# Designing a nanobody against a coral RIP kinase 1-like protein

The target is receptor-interacting serine/threonine-protein kinase 1-like isoform X1 from the coral Pocillopora verrucosa. The sequence used here may represent just one domain.

Target sequence: MNYSFKDNSDTADDSPRKRRRSSSPSSSDPERNRSTAAPVKAGVPSNDELEDLSLELGGKWEELGGRLGFNQAAITCFDQDYRGLKKKAFKMLMAWKQREGFKATYKVLCDALCDKKVQCALLAEQFCCE

The binder is a nanobody of 120 residues, numbered sequentially along the chain.

Starting sequence: QVQLVESGGGLVQAGGSLRLSCAASGSIFYLSKAGWYRQAPGKQREVVATSGYLGSTSYADSVKGRFTISRDNDKNTVDLQMNNLKPEDTADYYCRAFVRLSADDLGEYWGQGTQVTVSS

A model of the two together, with the target as the first chain:
């Protein structure tokens, strides 16, 4: 069942059938995949949103940091300076936001999360899309 | 299997209040981001409010100050308190949640919807 419903595809929306499995799925639903195309939010993520994201990243925080423009020396500093995956991710994300200012947009974050080396498309949808 | 079940919809006069509740059932590690969406007849579905696991919240401009989202991470529920309701709030309201099933397994789910009708 390739359940992704669109904004205007509300028939049978009573049905719990619109679930998605998250085991290694592609980012696209093969048939009615328009519900996965929710628009990316404008603006900059709040600090609270970045903390929520840091909880979910797990070991992916290093690859995400690379896609957000941190070189390996910087990644190593985050890894050595902080304990625990959530804290490492959060400090990296906060450093990114501070460095980029108004350019630390949901769009940039979404693209980084969806990068083939990061492979966090559902997190991108969760944190960057409407 | 995971299900989101909404309750609390109904008919109310303008100026009144309703509380919507969304409960997640099934084998769940925790609810991640969850929220409420609505769709009025002839309109596109829109986000109303969202709540993150650690307490982030976001509201549509049209409901700020009138609606309050809250969550209970122990009961896996996300509620929407709707005060000072207006006829333009009339819509089907849908719970949406990202649900952590295991360390490596995150899913997205929608409820079946609950109707809110605000009469003038």
């Amino acid at each position: 069942m390739n359940y992704s419903f669109k904004d205007n595809s509300d028939t049978a929306d009573d049905s719990p059938r619109k679930r998605r499995r998250s085991s290694s799925p592609s980012s696209s639903d093969p048939e009615r995949n328009r519900s996965t195309a929710a628009p990316v939010k404008a603006g900059v993520p709040s600090n609270d949103e970045l903390e929520d994201l840091s909880l979910e990243l797990g070991g992916k925080w290093e690859e995400l940091g690379g896609r957000l423009g941190f070189n390996q020396a910087a990644i190593t500093c985050f890894d050595q300076d902080y304990r625990g995956l959530k804290k490492k991710a959060f400090k990296m994300l906060m450093a990114w936001k501070q460095r980029e200012g108004f350019k630390a947009t949901y769009k940039v974050l979404c693209d980084a999360l969806c990068d083939k080396k990061v492979q966090c498309a559902l997190l991108a949808e969760q944190f960057c899309c409407e | 299997q995971v299900q989101l079940v909404e309750s609390g919809g109904g008919l109310v006069q303008a100026g009144g209040s309703l509380r919507l509740s969304c409960a997640a059932s099934g084998s769940i590690f925790y609810l991640s981001k969850a929220g409420w969406y609505r769709q009025a007849p002839g309109k596109q579905r829109e986000v109303v409010a969202t709540s993150g696991y650690l307490g982030s919240t976001s509201y549509a401009d049209s409901v700020k100050g009138r609606f309050t989202i809250s969550r209970d991470n122990d009961k896996n529920t996300v509620d929407l308190q709707m005060n000072n309701l207006k006829p333009e709030d009339t819509a089907d309201y849908y719970c949406r949640a990202f649900v952590r099933l295991s360390a490596d397994d995150l899913g997205e789910y929608w409820g079946q919807g609950t109707q809110v009708t605000v009469s003038s």

The site centers on two helical stretches of the target. One is strongly acidic, with Asp48, Glu49, Glu51, Asp52 and Glu56 around Leu55, and faces the nanobody's CDR1 and CDR2 loops. The other presents Leu122, Leu123, Glu125 and Gln126, mainly to CDR3.

All structures here are models, and computation, not experiment, decides whether a mutation strengthens, weakens or maintains binding. Each trial mutates the parent, the best nanobody so far, and is compared with it.

## Trial 1: Ser32→Tyr + Gly52→Leu + Asp104→Asn

This variant ranks far lower than the starting design and cannot be placed reliably on the target. In the parent, CDR1 Ser32 hydrogen-bonds to target Glu56 and Gln126, bridging the two helices. CDR2 Gly52 grazes target Asp52, and CDR3 Asp104 has no lasting contact. Large side chains at 32 and 52 may crowd the interface, though neither is tested alone.

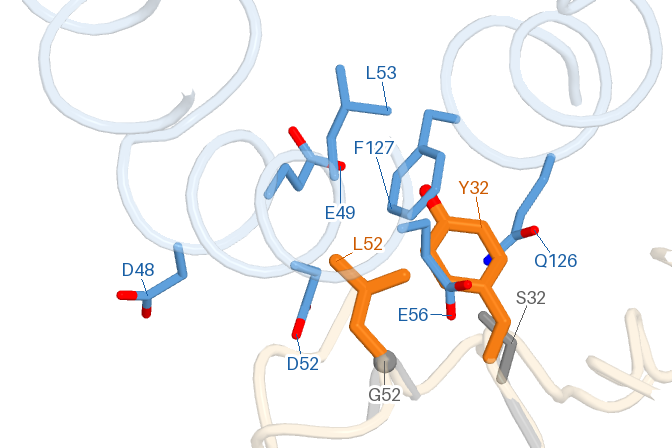
Ser32→Tyr and Gly52→Leu laid onto the parent's pose near target Asp52, Glu56 and Gln126, with old side chains gray, new ones orange and target residues blue. Here and below, any dashes link polar atoms that lie close in one sampled model; the text counts only contacts that most of the models share.

## Trial 2: Ser32→Gly + Gly55→Ser + Leu106→Lys

Predicted binding is much weaker, and no dependable complex emerges. Glycine removes the bridging hydroxyl of binder Ser32, while lysine puts a charge where CDR3 Leu106 lies against target Leu122 and Leu123. Either could be costly. CDR2 Gly55 only brushes target Asp52, and the part played by its replacement is unknown.

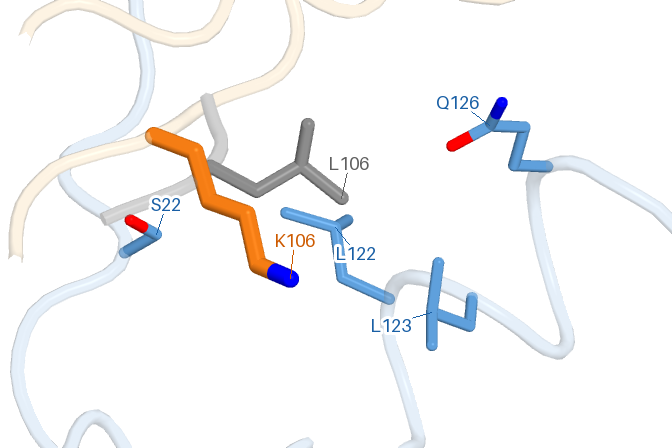
Leu106→Lys laid onto the parent's pose beside target Leu122, Leu123 and Gln126.

## Trial 3: Tyr53→Arg

The mutation is computed to be favorable, and this variant becomes the parent. The nanobody shifts, but CDR2 position 53 rests against target Leu55 both before and after, so the contacts do not explain the gain. Plausibly, arginine's hydrocarbon stem preserves the packing while its positive charge complements the acidic helix.

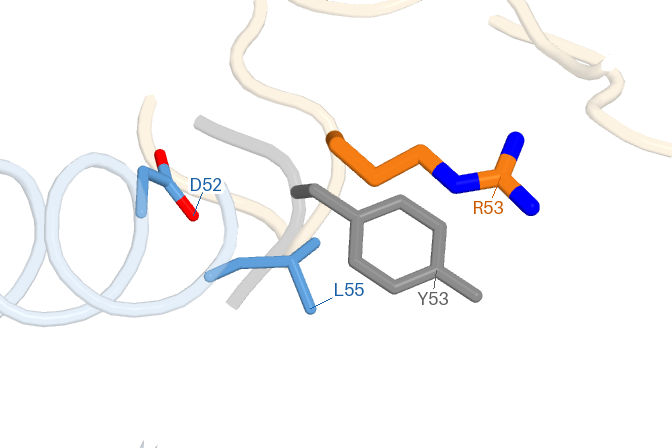
Tyr53→Arg with target Asp52 and Leu55.

## Trial 4: Leu54→Tyr

The variant ranks far lower. CDR2 Leu54 nestles among target Glu51, Asp52 and Leu55, and its backbone hydrogen-bonds to Asp52. Tyrosine loses that bond and the Glu51 contact.

As the nanobody moves, its Tyr37, Arg53 and Ser56 part from target Glu130, Leu55 and Asp48, respectively, although its Arg100 gains a hydrogen bond to the target's Glu56 backbone. The ring probably fits poorly in a space that suits leucine.

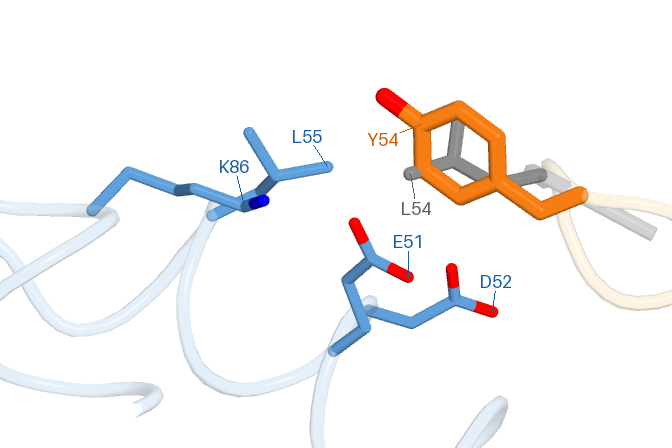
Leu54→Tyr among target Glu51, Asp52, Leu55 and Lys86.

## Trial 5: Ser56→Gly + Phe98→Ser

Predicted binding is weaker, so the parent stays. CDR2 Ser56 touches target Asp48 and Glu49 and hydrogen-bonds to Asp52, whereas glycine offers only a backbone bond to Asp52. CDR3 Phe98 covers target Leu122, Glu125 and Gln126, but serine reaches only Gln126, forming a hydrogen bond.

In the shifted complex, binder Lys33 trades packing against target Gln126 for Phe127, and binder Ser32 loses its bond to Gln126. Reduced packing at either mutated position could account for the decline.

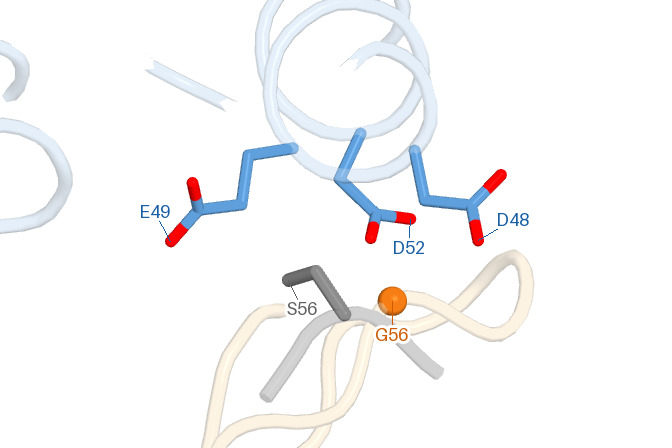
Ser56→Gly with target Asp48, Glu49 and Asp52.

## Trial 6: Ser58→Thr

The ranking is essentially unchanged, and the mutation is not kept. CDR2 Ser58 has no stable partner, and after a shift of the nanobody, threonine merely skims target Lys41 and Glu49. The position seems too peripheral for an extra methyl group to matter.

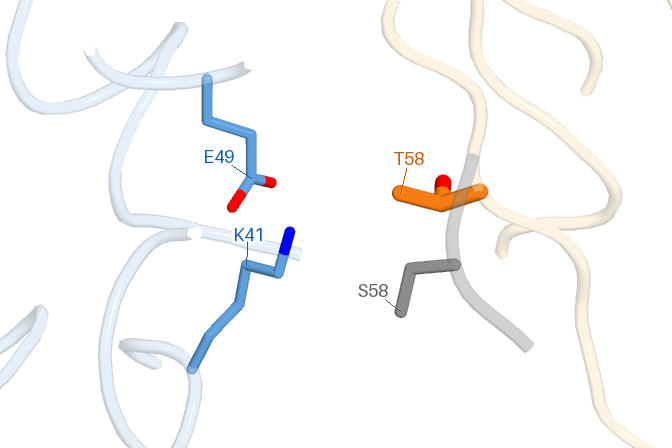
Ser58→Thr near target Lys41 and Glu49.

## Trial 7: Tyr30→Arg + Leu106→Asp + Tyr109→Asp

Together these mutations are computed to be highly unfavorable, leaving the binding geometry uncertain. In the parent, CDR1 Tyr30 both leans on and hydrogen-bonds to target Glu56, while CDR3 Tyr109 has no persistent contact. Aspartate at 106 replaces a side chain that meets target Leu122 and Leu123. Burying a charge there is a plausible penalty, as is adding acids near an acidic site, but the effects cannot be separated.

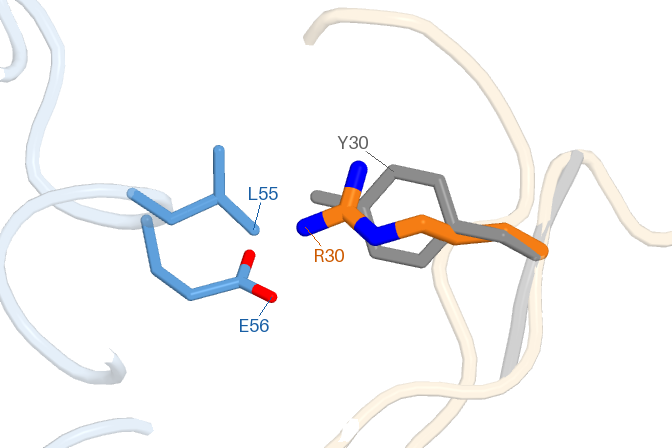
Tyr30→Arg laid onto the parent's pose beside target Leu55 and Glu56.

## Trial 8: Ser32→Trp + Phe98→Tyr + Asp105→Ala

This combination ranks far below the parent, with no trustworthy placement. Tryptophan is much bulkier than the binder serine it replaces beside target Glu56 and Gln126. Tyrosine adds a hydroxyl to the ring that covers target Leu122, and CDR3 Asp105 has only a glancing contact with target Lys18 to lose. Crowding between the helices is one possible explanation.

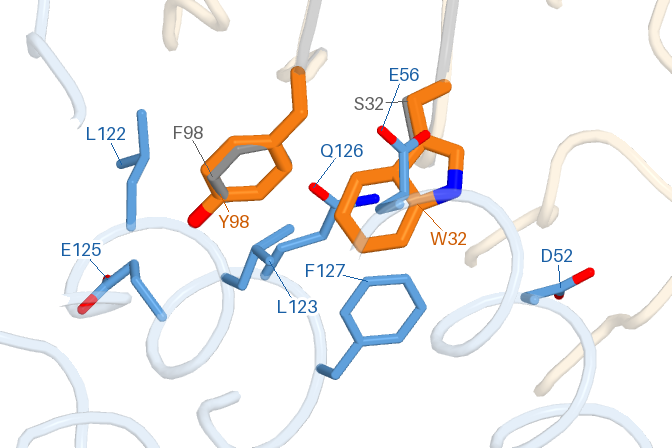
Ser32→Trp and Phe98→Tyr laid onto the parent's pose near target Glu56, Leu122, Gln126 and Phe127.

## Trial 9: Lys33→His + Leu54→His + Ser56→Asn

Predicted binding becomes far weaker, and the modelled complex is too uncertain to read. In the parent, CDR1 Lys33 lies along target Gln126 and hydrogen-bonds to its backbone, despite the like charge of target Lys41 nearby. Binder Leu54 and Ser56 both hold target Asp52. A ring at 54 may fit badly, as suggested by trial 4, but the other mutations could also contribute.

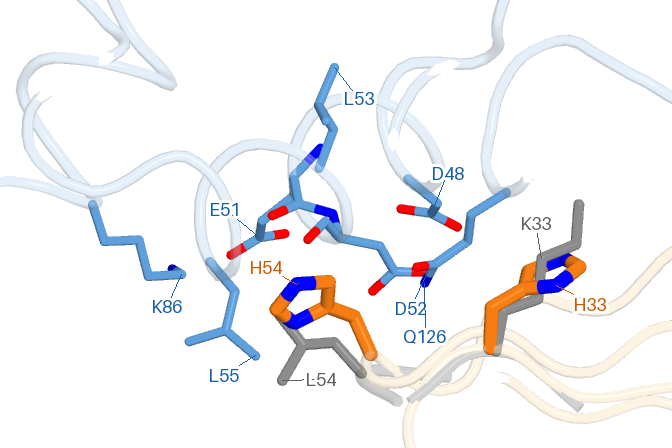
Leu54→His and Lys33→His laid onto the parent's pose near target Glu51, Asp52, Leu55 and Gln126.

## Trial 10: Phe98→Asn + Leu106→Gly

The pair is computed to be strongly unfavorable and yields no credible binding arrangement. Binder Phe98 and Leu106 together cover target Leu122, with Leu106 also reaching Leu123. A polar amide and a glycine would strip away most of this hydrophobic cover, which probably explains the result.

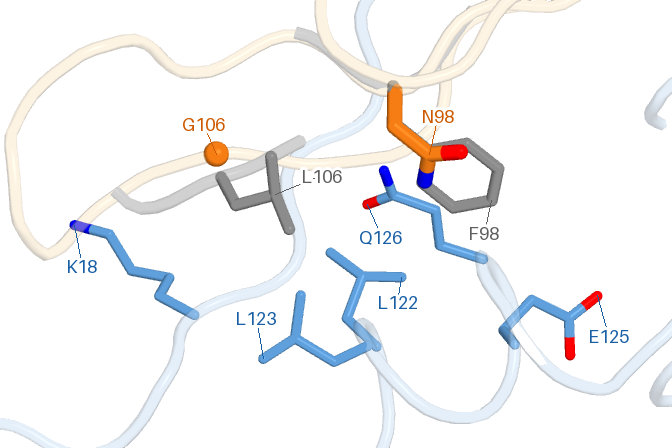
Phe98→Asn and Leu106→Gly laid onto the parent's pose near target Leu122, Leu123, Glu125 and Gln126.

## Trial 11: Gly52→Pro + Arg96→Gly

The variant ranks much lower. In the parent, CDR3 Arg96 forms a salt bridge with target Glu125 and a hydrogen bond to the backbone of target Glu130, while binder Gly52 just reaches target Asp52. The mutant binds differently in the model, with neither new residue holding a contact. The lost charge pair may be responsible, or proline may distort CDR2.

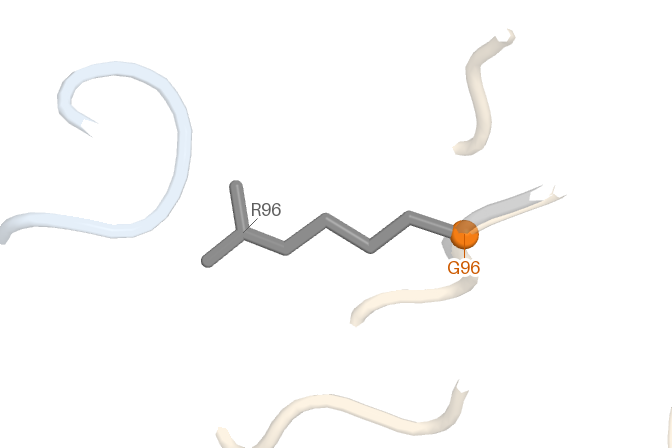
Arg96→Gly with the parent laid onto the new pose, where no target residue is close enough to be drawn.

## Trial 12: Phe29→Asp + Arg53→Tyr + Glu108→Gln

Predicted binding holds about level, and the parent is retained. CDR1 position 29 has no lasting contact in either form, and binder position 53 stays against target Leu55. CDR3 Glu108 pairs with target Arg21 but sits near the like-charged target Glu125. Glutamine gives up both the attraction and the repulsion, and hydrogen-bonds to the backbone of target Arg34.

The nanobody shifts, with its Asp105 forming a salt bridge to target Arg32 and its Tyr109 touching the same residue. These gains may offset the reversal of trial 3.

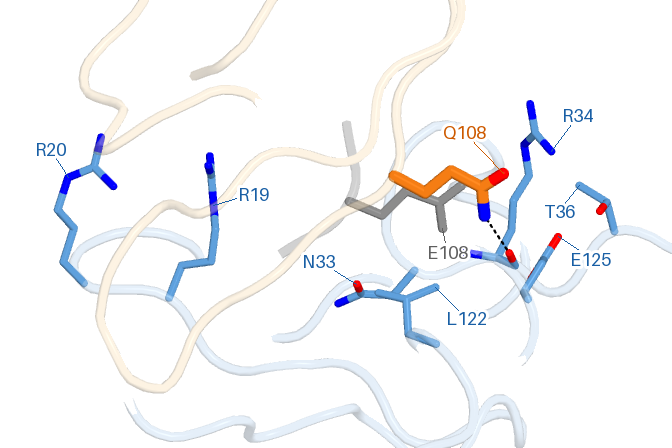
Glu108→Gln near target Asn33, Arg34, Leu122 and Glu125.

## Trial 13: Gly107→Ala + Glu108→Gln

This variant ranks higher and becomes the parent. CDR3 Gly107 only grazes target Leu122, whereas alanine sits against target Arg32. Binder Gln108 gives up the salt bridge to target Arg21, but hydrogen-bonds through its backbone to target Asn33 and contacts both Asn33 and Leu122. It also hydrogen-bonds to target Glu125, which glutamate would repel.

With a shift in position, binder Asp105 pairs with target Arg32, and binder Gln1 and Tyr109 reach target Asp29. Engaging this loop and relieving the repulsion probably both help, though neither mutation is isolated.

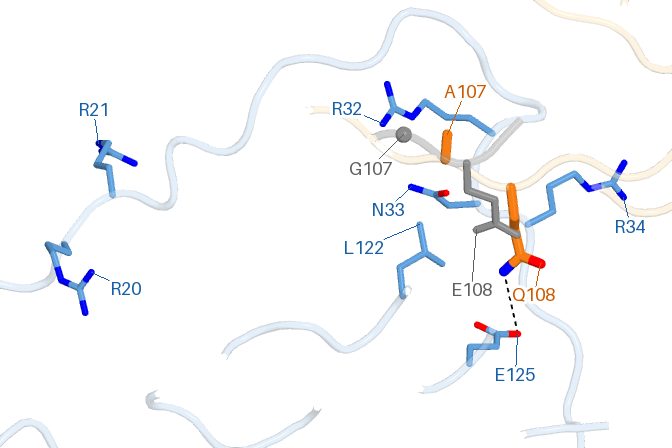
Glu108→Gln and Gly107→Ala near target Arg21, Arg32, Asn33, Leu122 and Glu125.

## Trial 14: Arg96→Gln + Leu101→Ser + Ala107→Gly

Predicted binding is far weaker. Glutamine loses the salt bridge from binder Arg96 to target Glu125. Serine drops the faint contact of CDR3 Leu101 with target Arg32, and glycine at 107 leaves Arg32 to skim target Leu122.

The nanobody moves, separating its Gln1, Tyr37 and Asp105 from target Asp29, Glu130 and Arg32, respectively. Both variants lacking Arg96 rank far lower, which suggests that its charge matters, although both carry other mutations.

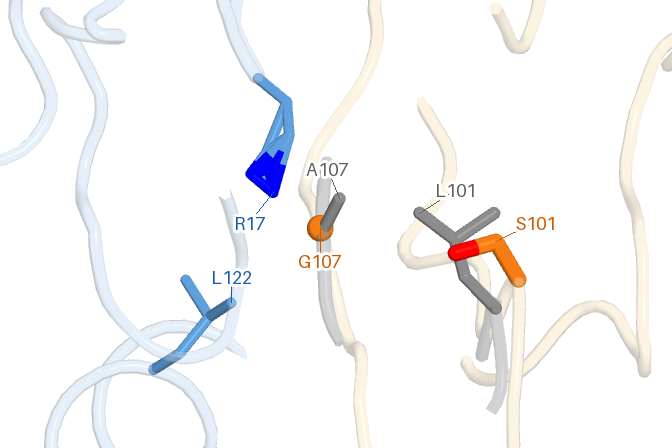
Ala107→Gly and Leu101→Ser near target Arg17 and Leu122, with the parent laid onto the new pose.

## Trial 15: Phe29→Ser + Ala34→Val + Phe98→Leu

The set is computed to be favorable and is kept. CDR1 positions 29 and 34 have no steady target partner before or after, so any effect there is presumably indirect. Binder Leu98 retains target Leu122 and Gln126 and exchanges Glu125 for Phe127, a more natural partner for a hydrophobic side chain.

Binder Lys33 also meets Phe127 and is no longer close to target Lys41. Binder Ser32 settles against target Glu56, and the backbone of binder Arg53 hydrogen-bonds to target Asp52. The bond from binder Ser32 to target Gln126 is lost, as is the contact of binder Tyr37 with target Glu130. Better hydrophobic packing is a reasonable explanation, but Leu98 cannot be given sole credit.

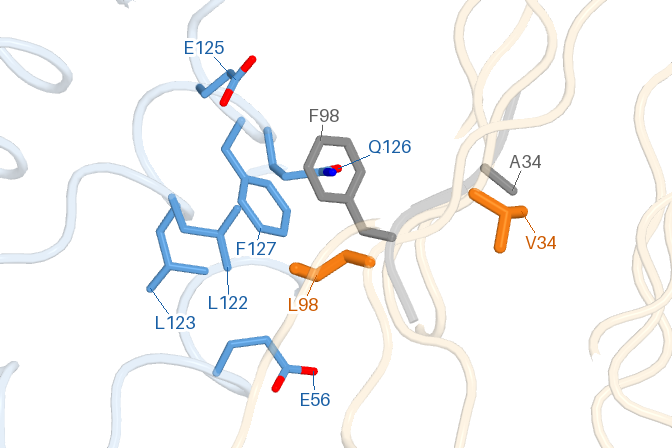
Phe98→Leu and Ala34→Val near target Leu122, Glu125, Gln126 and Phe127.

## The final design

The best design is the variant from trial 15, carrying Phe29→Ser + Ala34→Val + Tyr53→Arg + Phe98→Leu + Gly107→Ala + Glu108→Gln. It ranks far higher than the start, and its interface is predicted with confidence.

Final sequence: QVQLVESGGGLVQAGGSLRLSCAASGSISYLSKVGWYRQAPGKQREVVATSGRLGSTSYADSVKGRFTISRDNDKNTVDLQMNNLKPEDTADYYCRALVRLSADDLAQYWGQGTQVTVSS

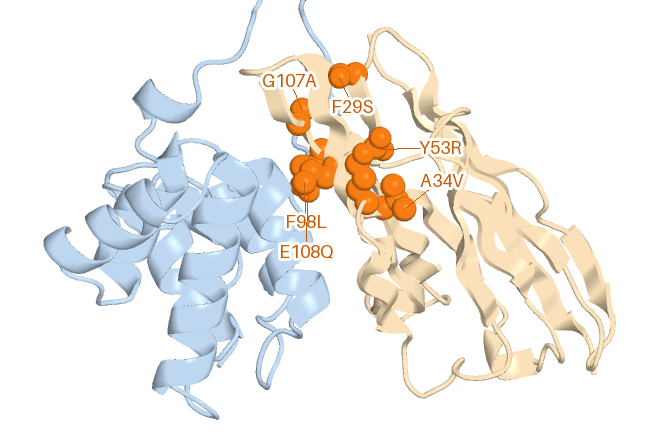
The whole final complex, with the target pale blue, the binder pale orange and side chains that differ from the start shown as orange spheres.

## What this target wants from a binder

Along the target's acidic helix, the predictions favor hydrogen-bond donors and positive charge. Binder Tyr30, Ser32 and Arg100 converge on target Glu56, while binder Ser56 and the backbones of Arg53 and Leu54 hold target Asp52. Single mutations support arginine over tyrosine at binder position 53, and leucine over tyrosine at 54.

At the other helix, the favored designs place hydrophobic side chains at binder positions 98 and 106, covering target Leu122, Leu123 and Phe127. Target Glu125 is met by a positive charge from binder Arg96 and a neutral amide from binder Gln108, and binder Lys33 bonds to the target's Gln126 backbone. Binder Asp105, Ala107, Gln108, Tyr109 and Trp110 extend the interface along the target loop from Glu31 to Thr36.

The predictions argue against aromatic rings at binder positions 32 and 54, glycine at 32, replacing Gly52 with leucine or proline, small polar residues at 98, charge or glycine at 106, and removing Arg96. Apart from tyrosine at 54, these cautions come from combined mutations, so each is an inference.